Interviewer: What is the target, and where is the binder placed?

Designer: It is a ThiS family protein from Chloroflexota. A 91-residue minibinder lays its third and fourth helices against a site made mostly of loops, including the target's C-terminal tail. All structures and outcomes here are computed rather than measured, so real binding may differ.

Interviewer: The target sequence is: MSVKVNVHYFLPHLTRDQDIVEVYGNTVDECLEQFISEYPKAREWLFREDGNLSNLVDVRVNLESSEPEGLAKPVKDGDEILLVMMISGG

The starting binder is: STQELLDELKRAVKEGKITPKVKKDMRRLYAEVKEMSKRPLTPSQRRFVNYTLGLSIIALDMVDASTDKKRIHSLSEQAIRLLEMILDMLN

Structure prediction before any mutation:
Amino acid sequence: MSVKVNVHYFLPHLTRDQDIVEVYGNTVDECLEQFISEYPKAREWLFREDGNLSNLVDVRVNLESSEPEGLAKPVKDGDEILLVMMISGG
Amino acid sequence: STQELLDELKRAVKEGKITPKVKKDMRRLYAEVKEMSKRPLTPSQRRFVNYTLGLSIIALDMVDASTDKKRIHSLSEQAIRLLEMILDMLN
């Protein structure tokens, strides 16, 4: 069983227009790192140089906010991580 | 070129110089990227462009509405980055 990374609303050229990438991991961070291992160019857009998630990306697990845990949020087999472009008020 | 305009704007924002000219140039970048995106795209690429252009113009409108320098800087950086993502896809 695996976790789905849904990129329907994220940089489609990086995944050759695939909307769903299946990965393994126990947290959002682990799943995103595995996603980046398959699509290395995605790192530049997902993470800042300091290692924190870009403020332009909202991460949802089964459509629910990943806050307050953020990247540490636990996930399980069959979960879906949705990446959505966003703006923040600063 | 559009890439040169993007590069100039990235430098201006990094230096914290969000002048009226910089604001005008960010809207010019938006217009140029929007025009470049009128070429044939896949359905998922069209969806991304439409969504991301929408976010970028909202950010630019918020820059114009704000008087807070830190907020102006953050939103300008975000708008430019969103437009850069589209250019990356178009290149």

After the binder mutations Leu82 to Thr and Met89 to Lys, how well does it bind?

Designer: Probably far less well than before. In helix 4, Leu82 rests on target Leu56 and Met89 on target His13. The variant cannot be placed reliably, perhaps because both nonpolar side chains become polar.

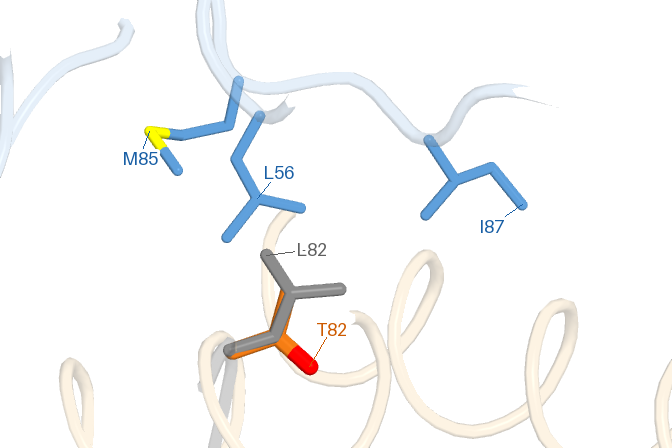
Leu82 to Thr overlaid on the earlier pose near target Leu56, Met85 and Ile87, with the old side chain gray, the new orange and target residues blue. These views use one predicted model apiece and draw its polar contacts as dashes; the text counts only contacts that most of the models share.

Interviewer: Is it true that Ala59 to Arg with Met89 to Tyr binds more poorly than the start, or not?

Designer: Yes, far more poorly by prediction, with no dependable pose. Ala59 in helix 3 lies against target Ile87, where a long, charged arginine may not fit, though the tyrosine could also be responsible.

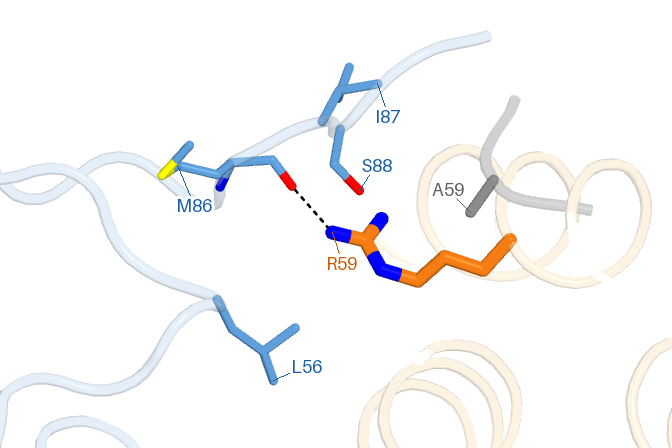
Ala59 to Arg near target Leu56, Met86, Ile87 and Ser88.

Interviewer: Does Ser74 to Asn with Met89 to Val weaken the interaction?

Designer: No, it is predicted to tighten. Val89 keeps the contact with target His13, while Asn74 only grazes target Gly90. Binder Phe48 gains packing against target Met85, and binder Asp88 against target His13, so the compact valine may allow closer seating. Both mutations carry forward.

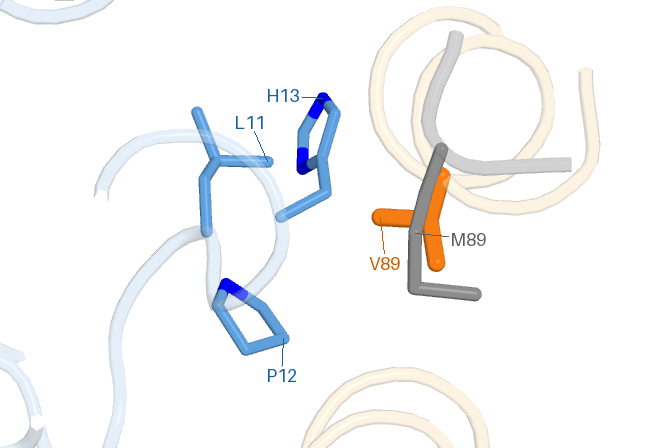
Met89 to Val near target Leu11, Pro12 and His13.

Interviewer: What happens when that design also carries Lys23 to Ile and Gln45 to Tyr?

Designer: Binding probably improves. Position 23 in helix 2 makes no lasting target contact either way. In helix 3, Gln45 only brushes the target, whereas tyrosine's broad ring covers target Pro12, His13 and Asp17. That plausibly outweighs losing binder Thr42's hydrogen bond to target Asp17 and binder Ser44's contact with target Pro12. This becomes the best design so far.

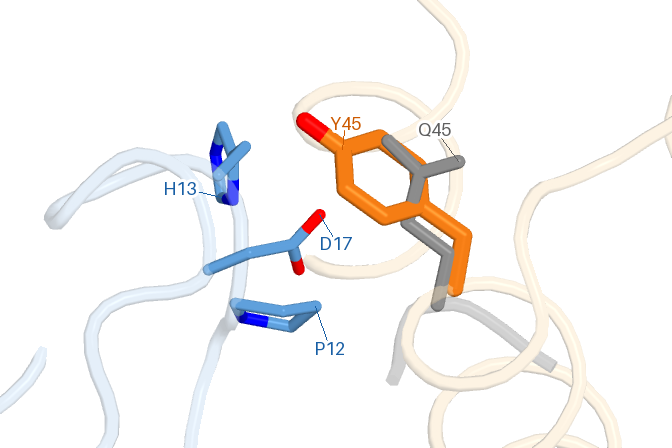
Gln45 to Tyr near target Pro12, His13 and Asp17.

Interviewer: Is Leu82 to Arg with Glu84 to Arg an upgrade or a downgrade?

Designer: A large predicted downgrade, and no trustworthy pose emerges. Replacing Glu84 could relieve repulsion from target Glu44, but Arg82 brings a charge to where leucine meets target Leu56, which may cost much more.

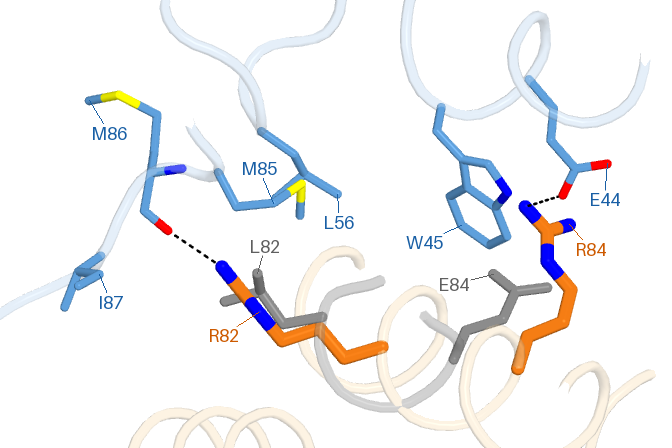
Leu82 to Arg and Glu84 to Arg near target Glu44, Trp45 and Leu56.

Interviewer: What's the likely effect of Phe48 to Glu with Asn74 to Phe?

Designer: Likely a large loss in binding, with the binder's placement uncertain. Asn74 is peripheral, but Phe48 in helix 3 nestles against target Phe10, Leu11 and Pro12. A carboxylate presumably suits that oily patch poorly.

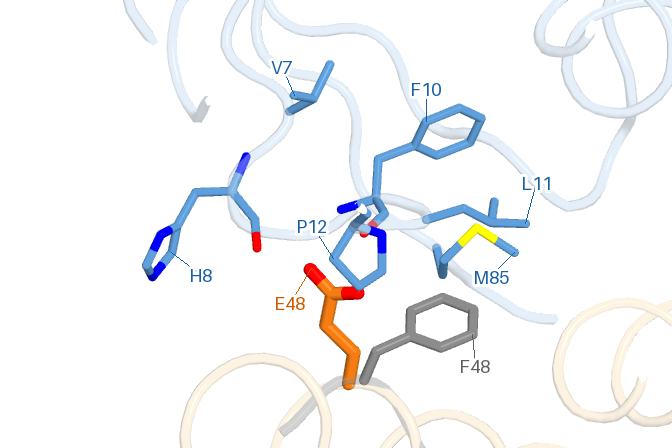
Phe48 to Glu overlaid on the earlier pose near target Phe10, Leu11 and Pro12.

Interviewer: After Ile58 to Val and Arg71 to Ile, how well does it bind?

Designer: Probably about as well as before. Val58 still reaches target Ile87. Arg71's hydrogen bond to the backbone of target Gly89 disappears, but binder Asn74 supplies one and binder Leu75 packs there, which may compensate. Neither mutation is kept.

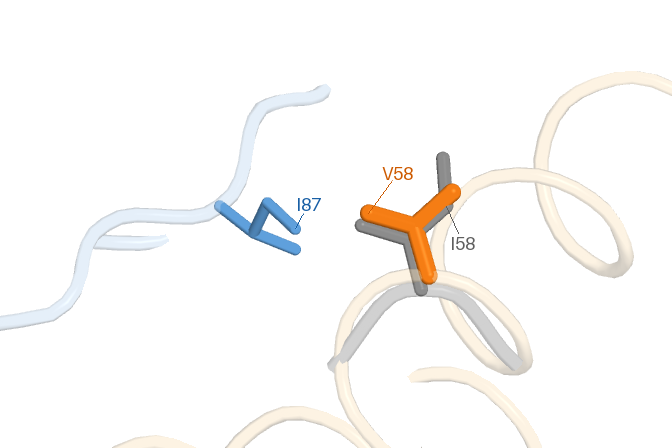
Ile58 to Val beside target Ile87.

Interviewer: Would a colleague be right or mistaken to expect poorer binding from Ala59 to Leu with Arg81 to Trp?

Designer: Right, according to the prediction. Leu59 still touches target Ile87, and Trp81 in helix 4 still lies on target Trp45 and Leu56. The likely cost is arginine's salt bridge to target Glu44 and its hydrogen bond to that residue's backbone.

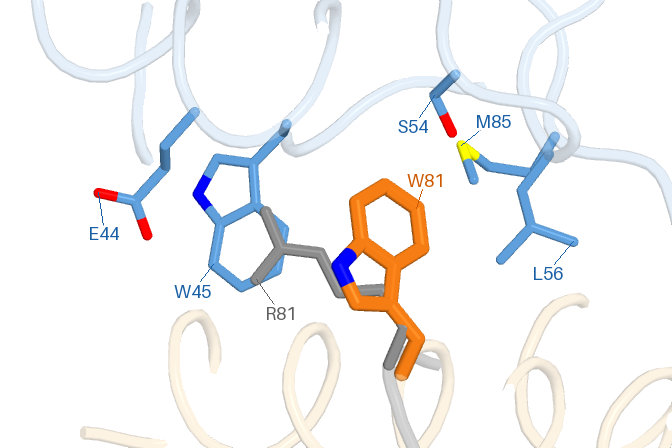
Arg81 to Trp near target Glu44, Trp45 and Leu56.

Interviewer: Does Phe48 to Leu with Leu55 to Gly weaken the interaction?

Designer: Yes, it is expected to weaken greatly, leaving no reliable pose. Leucine offers less surface than the ring at 48. Glycine removes the side chain that meets target Met85 and Met86, and may also loosen helix 3.

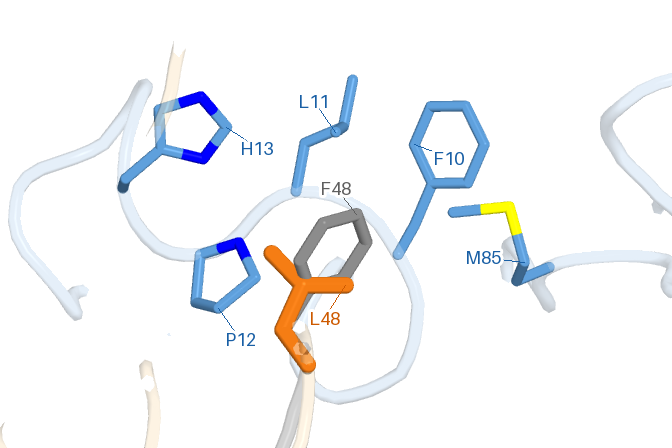
Phe48 to Leu near target Phe10, Leu11, Pro12 and Met85.

Interviewer: What happens when Phe48 to Leu comes with Met62 to Leu instead?

Designer: Binding probably deteriorates sharply, again without a clear placement. Met62 only skims target Ile87 and Gly89, so suspicion falls on the lost ring, although neither round isolates it.

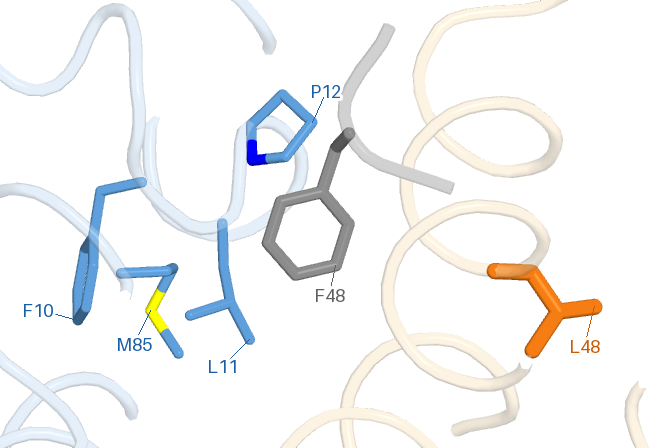
Phe48 to Leu overlaid on the earlier pose near target Phe10, Leu11 and Pro12.

Interviewer: Is Tyr45 to His with Arg81 to Phe an upgrade or a downgrade?

Designer: A downgrade, as modelled. His45 keeps target Pro12 and hydrogen-bonds to target Asp17 but leaves target His13, while binder Ser44 regains target Pro12. Phe81 preserves the packing but loses both links to target Glu44, again suggesting that a ring cannot replace arginine.

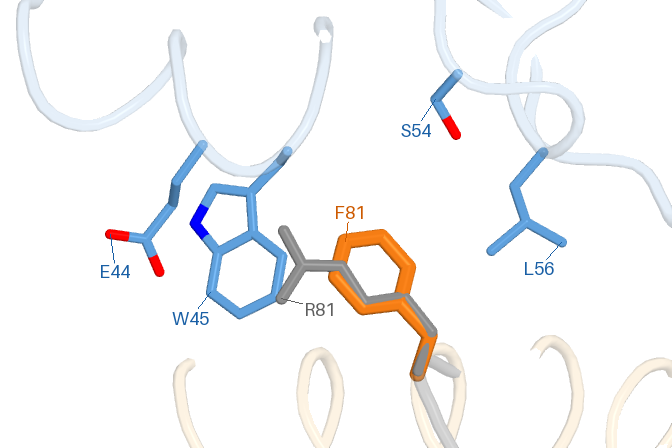
Arg81 to Phe near target Glu44, Trp45 and Leu56.

Interviewer: What's the likely effect of Thr42 to Tyr with Gln78 to Val?

Designer: Likely a large loss. Loop position 42 gives up only a faint contact with target Asp17. Val78 in helix 4 touches target Leu56 and Ile87 but cannot make glutamine's hydrogen bond to the backbone of target Ser88, which may anchor the tail. Binder Ala59 also loses target Ile87.

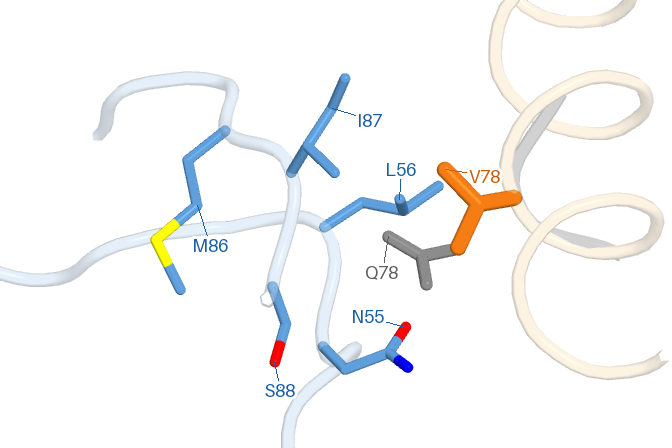
Gln78 to Val near target Asn55, Leu56, Ile87 and Ser88.

Interviewer: After Glu4 to Ala and Tyr51 to Asn, how well does it bind?

Designer: Probably better than before. Position 4 in helix 1 has no stable target contact. Tyr51 in helix 3 leans on target Met85 and hydrogen-bonds to its backbone, while Asn51 does neither, so the contacts don't explain the gain. Both mutations join the best design so far.

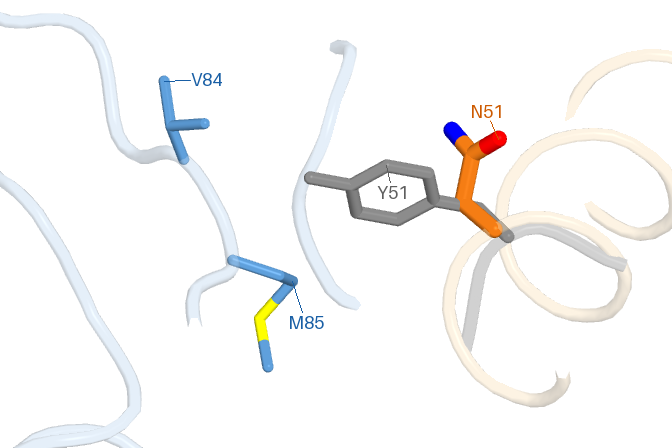
Tyr51 to Asn near target Val84 and Met85.

Interviewer: Is it true that Phe48 to Ile with Leu75 to Thr binds more poorly than that design, or not?

Designer: Yes, predicted binding is far poorer. Ile48 holds target Phe10 and Pro12 but misses target Leu11 and Met85, suggesting that it cannot span the patch. Thr75 loses a light touch on the tail, and binder Gln78 trades its hydrogen bond to target Ser88's backbone for one to the side chain.

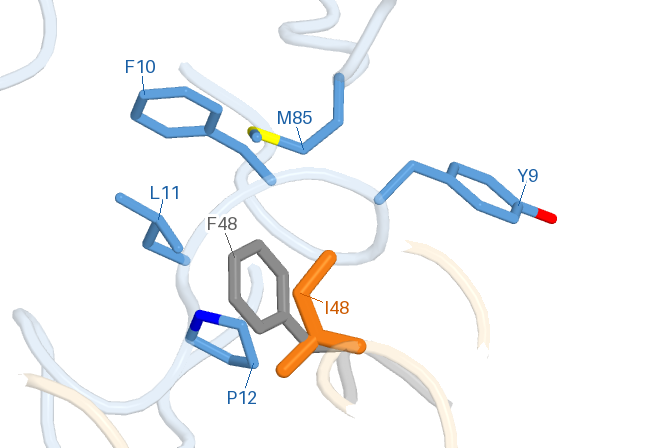
Phe48 to Ile near target Phe10, Leu11, Pro12 and Met85.

Interviewer: Does Leu55 to Phe with binder Met85 to Lys weaken the interaction?

Designer: Yes, severely in the prediction, which settles on no convincing pose. Leu55 spans target Met85, Met86 and Ile87, while the binder's own Met85 sits among target Leu11, Trp45, Leu56 and Met85. Burying a charge there is probably costly, and the ring at 55 may add crowding.

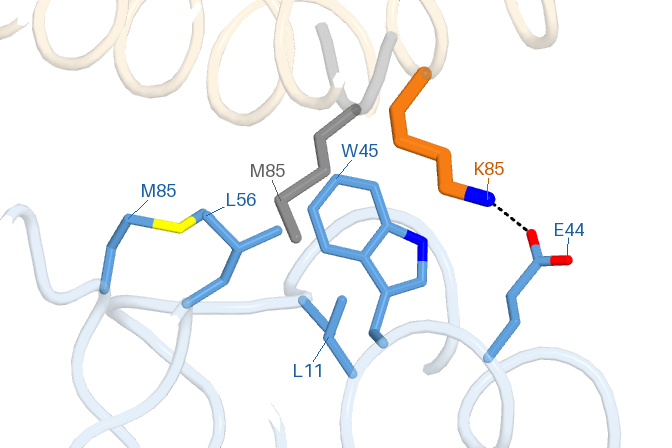
Binder Met85 to Lys near target Leu11, Trp45, Leu56 and Met85.

Interviewer: What happens when the binder carries Leu75 to His and Glu84 to Ile?

Designer: Binding probably deteriorates greatly. Ile84 keeps target Trp45 and removes the like charge near target Glu44, while His75, like leucine, merely brushes the tail. However, binder Leu55 loses target Met86, and target Ile87 exchanges binder Ile58 for binder Met62 and Gln78. The tail may be less well seated.

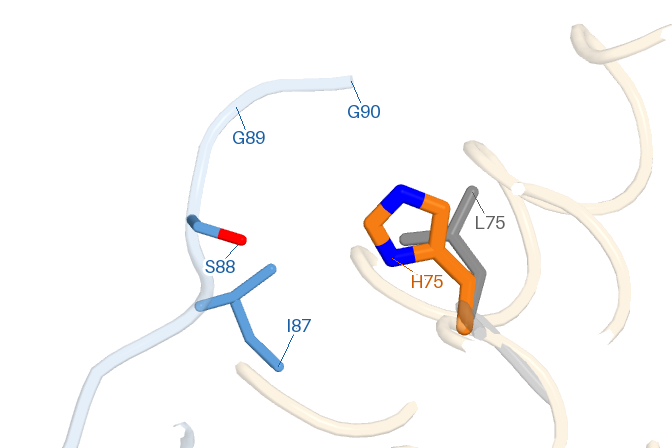
Leu75 to His near target Ile87, Ser88, Gly89 and Gly90.

Interviewer: Is Ser44 to Thr with Arg47 to Ile an upgrade or a downgrade?

Designer: A steep computed downgrade. Early in helix 3, position 44 swaps a hydrogen bond to target Asp17 for contact with target Pro12. Ile47 loses arginine's hydrogen bonds to target His8 and its packing against target His8 and Tyr9. Binder Phe48 also leaves target Phe10 and Leu11, so arginine may help position it.

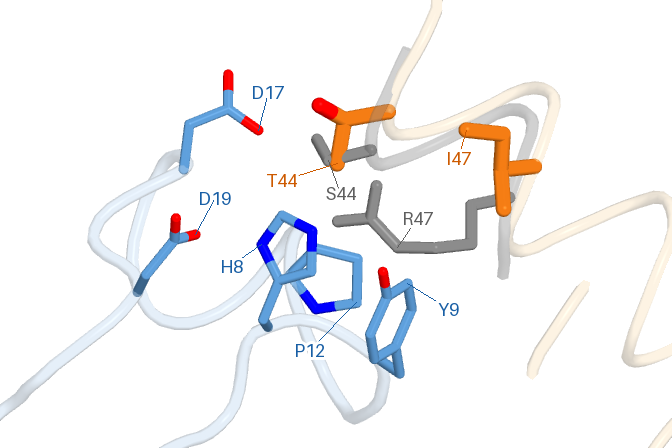
Arg47 to Ile and Ser44 to Thr near target His8, Tyr9, Pro12 and Asp17.

Interviewer: What's the likely effect of Arg47 to Gln with Arg81 to Glu?

Designer: Likely a large loss in binding. The shorter Gln47 hardly reaches target His8 and Tyr9. Glu81 stays against target Trp45 and Leu56 but forfeits the bonds to target Glu44, and may repel it. Either mutation could dominate.

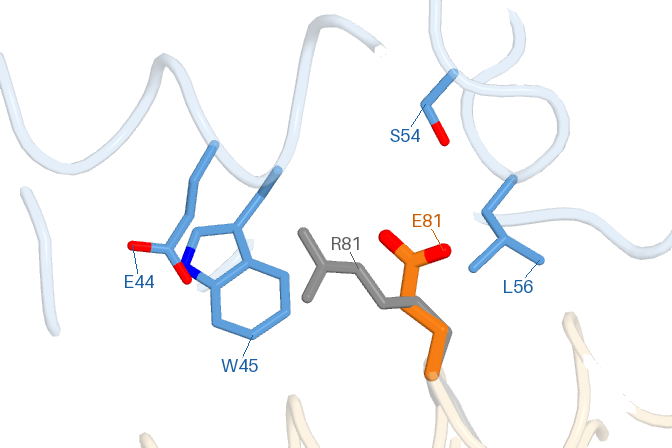
Arg81 to Glu near target Glu44, Trp45 and Leu56.

Interviewer: Which design is best overall?

Designer: The one carrying Glu4 to Ala, Lys23 to Ile, Gln45 to Tyr, Tyr51 to Asn, Ser74 to Asn and Met89 to Val. It is predicted to bind far better than the start, with a confidently modelled interface.

Its sequence is: STQALLDELKRAVKEGKITPKVIKDMRRLYAEVKEMSKRPLTPSYRRFVNNTLGLSIIALDMVDASTDKKRIHNLSEQAIRLLEMILDVLN

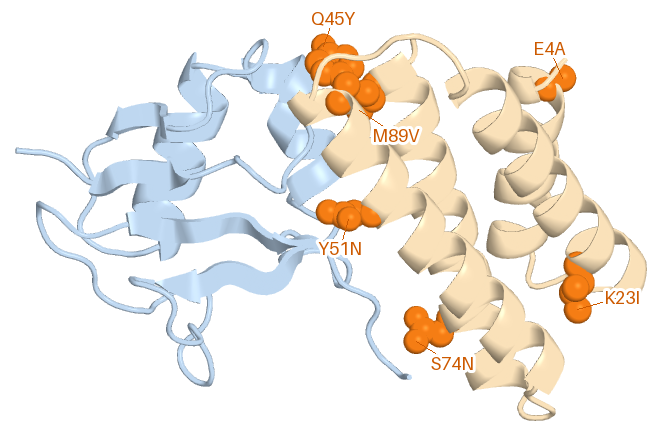
The final complex, with the target pale blue, the binder pale orange and side chains that differ from the start as orange spheres.

Interviewer: What does this target want from a binder?

Designer: Every round pairs two mutations, so single-position lessons are inferences. The predictions favor a nonpolar binder core: an aromatic Phe48 across target Phe10 to Pro12, Leu55 and isoleucine or valine at 58 along target Met85 to Ile87, and Leu82 and Met85 against target Leu56. Near target His13, they favor a broad Tyr45 and a compact Val89.

Around that core, they favor long polar binder side chains: Arg47 for target His8, Gln78 for the backbone of target Ser88, and Arg81 for target Glu44. They disfavor adding charge to the core, shrinking Phe48, enlarging Ala59, making Leu75 polar, or trading those polar anchors for side chains that offer only packing.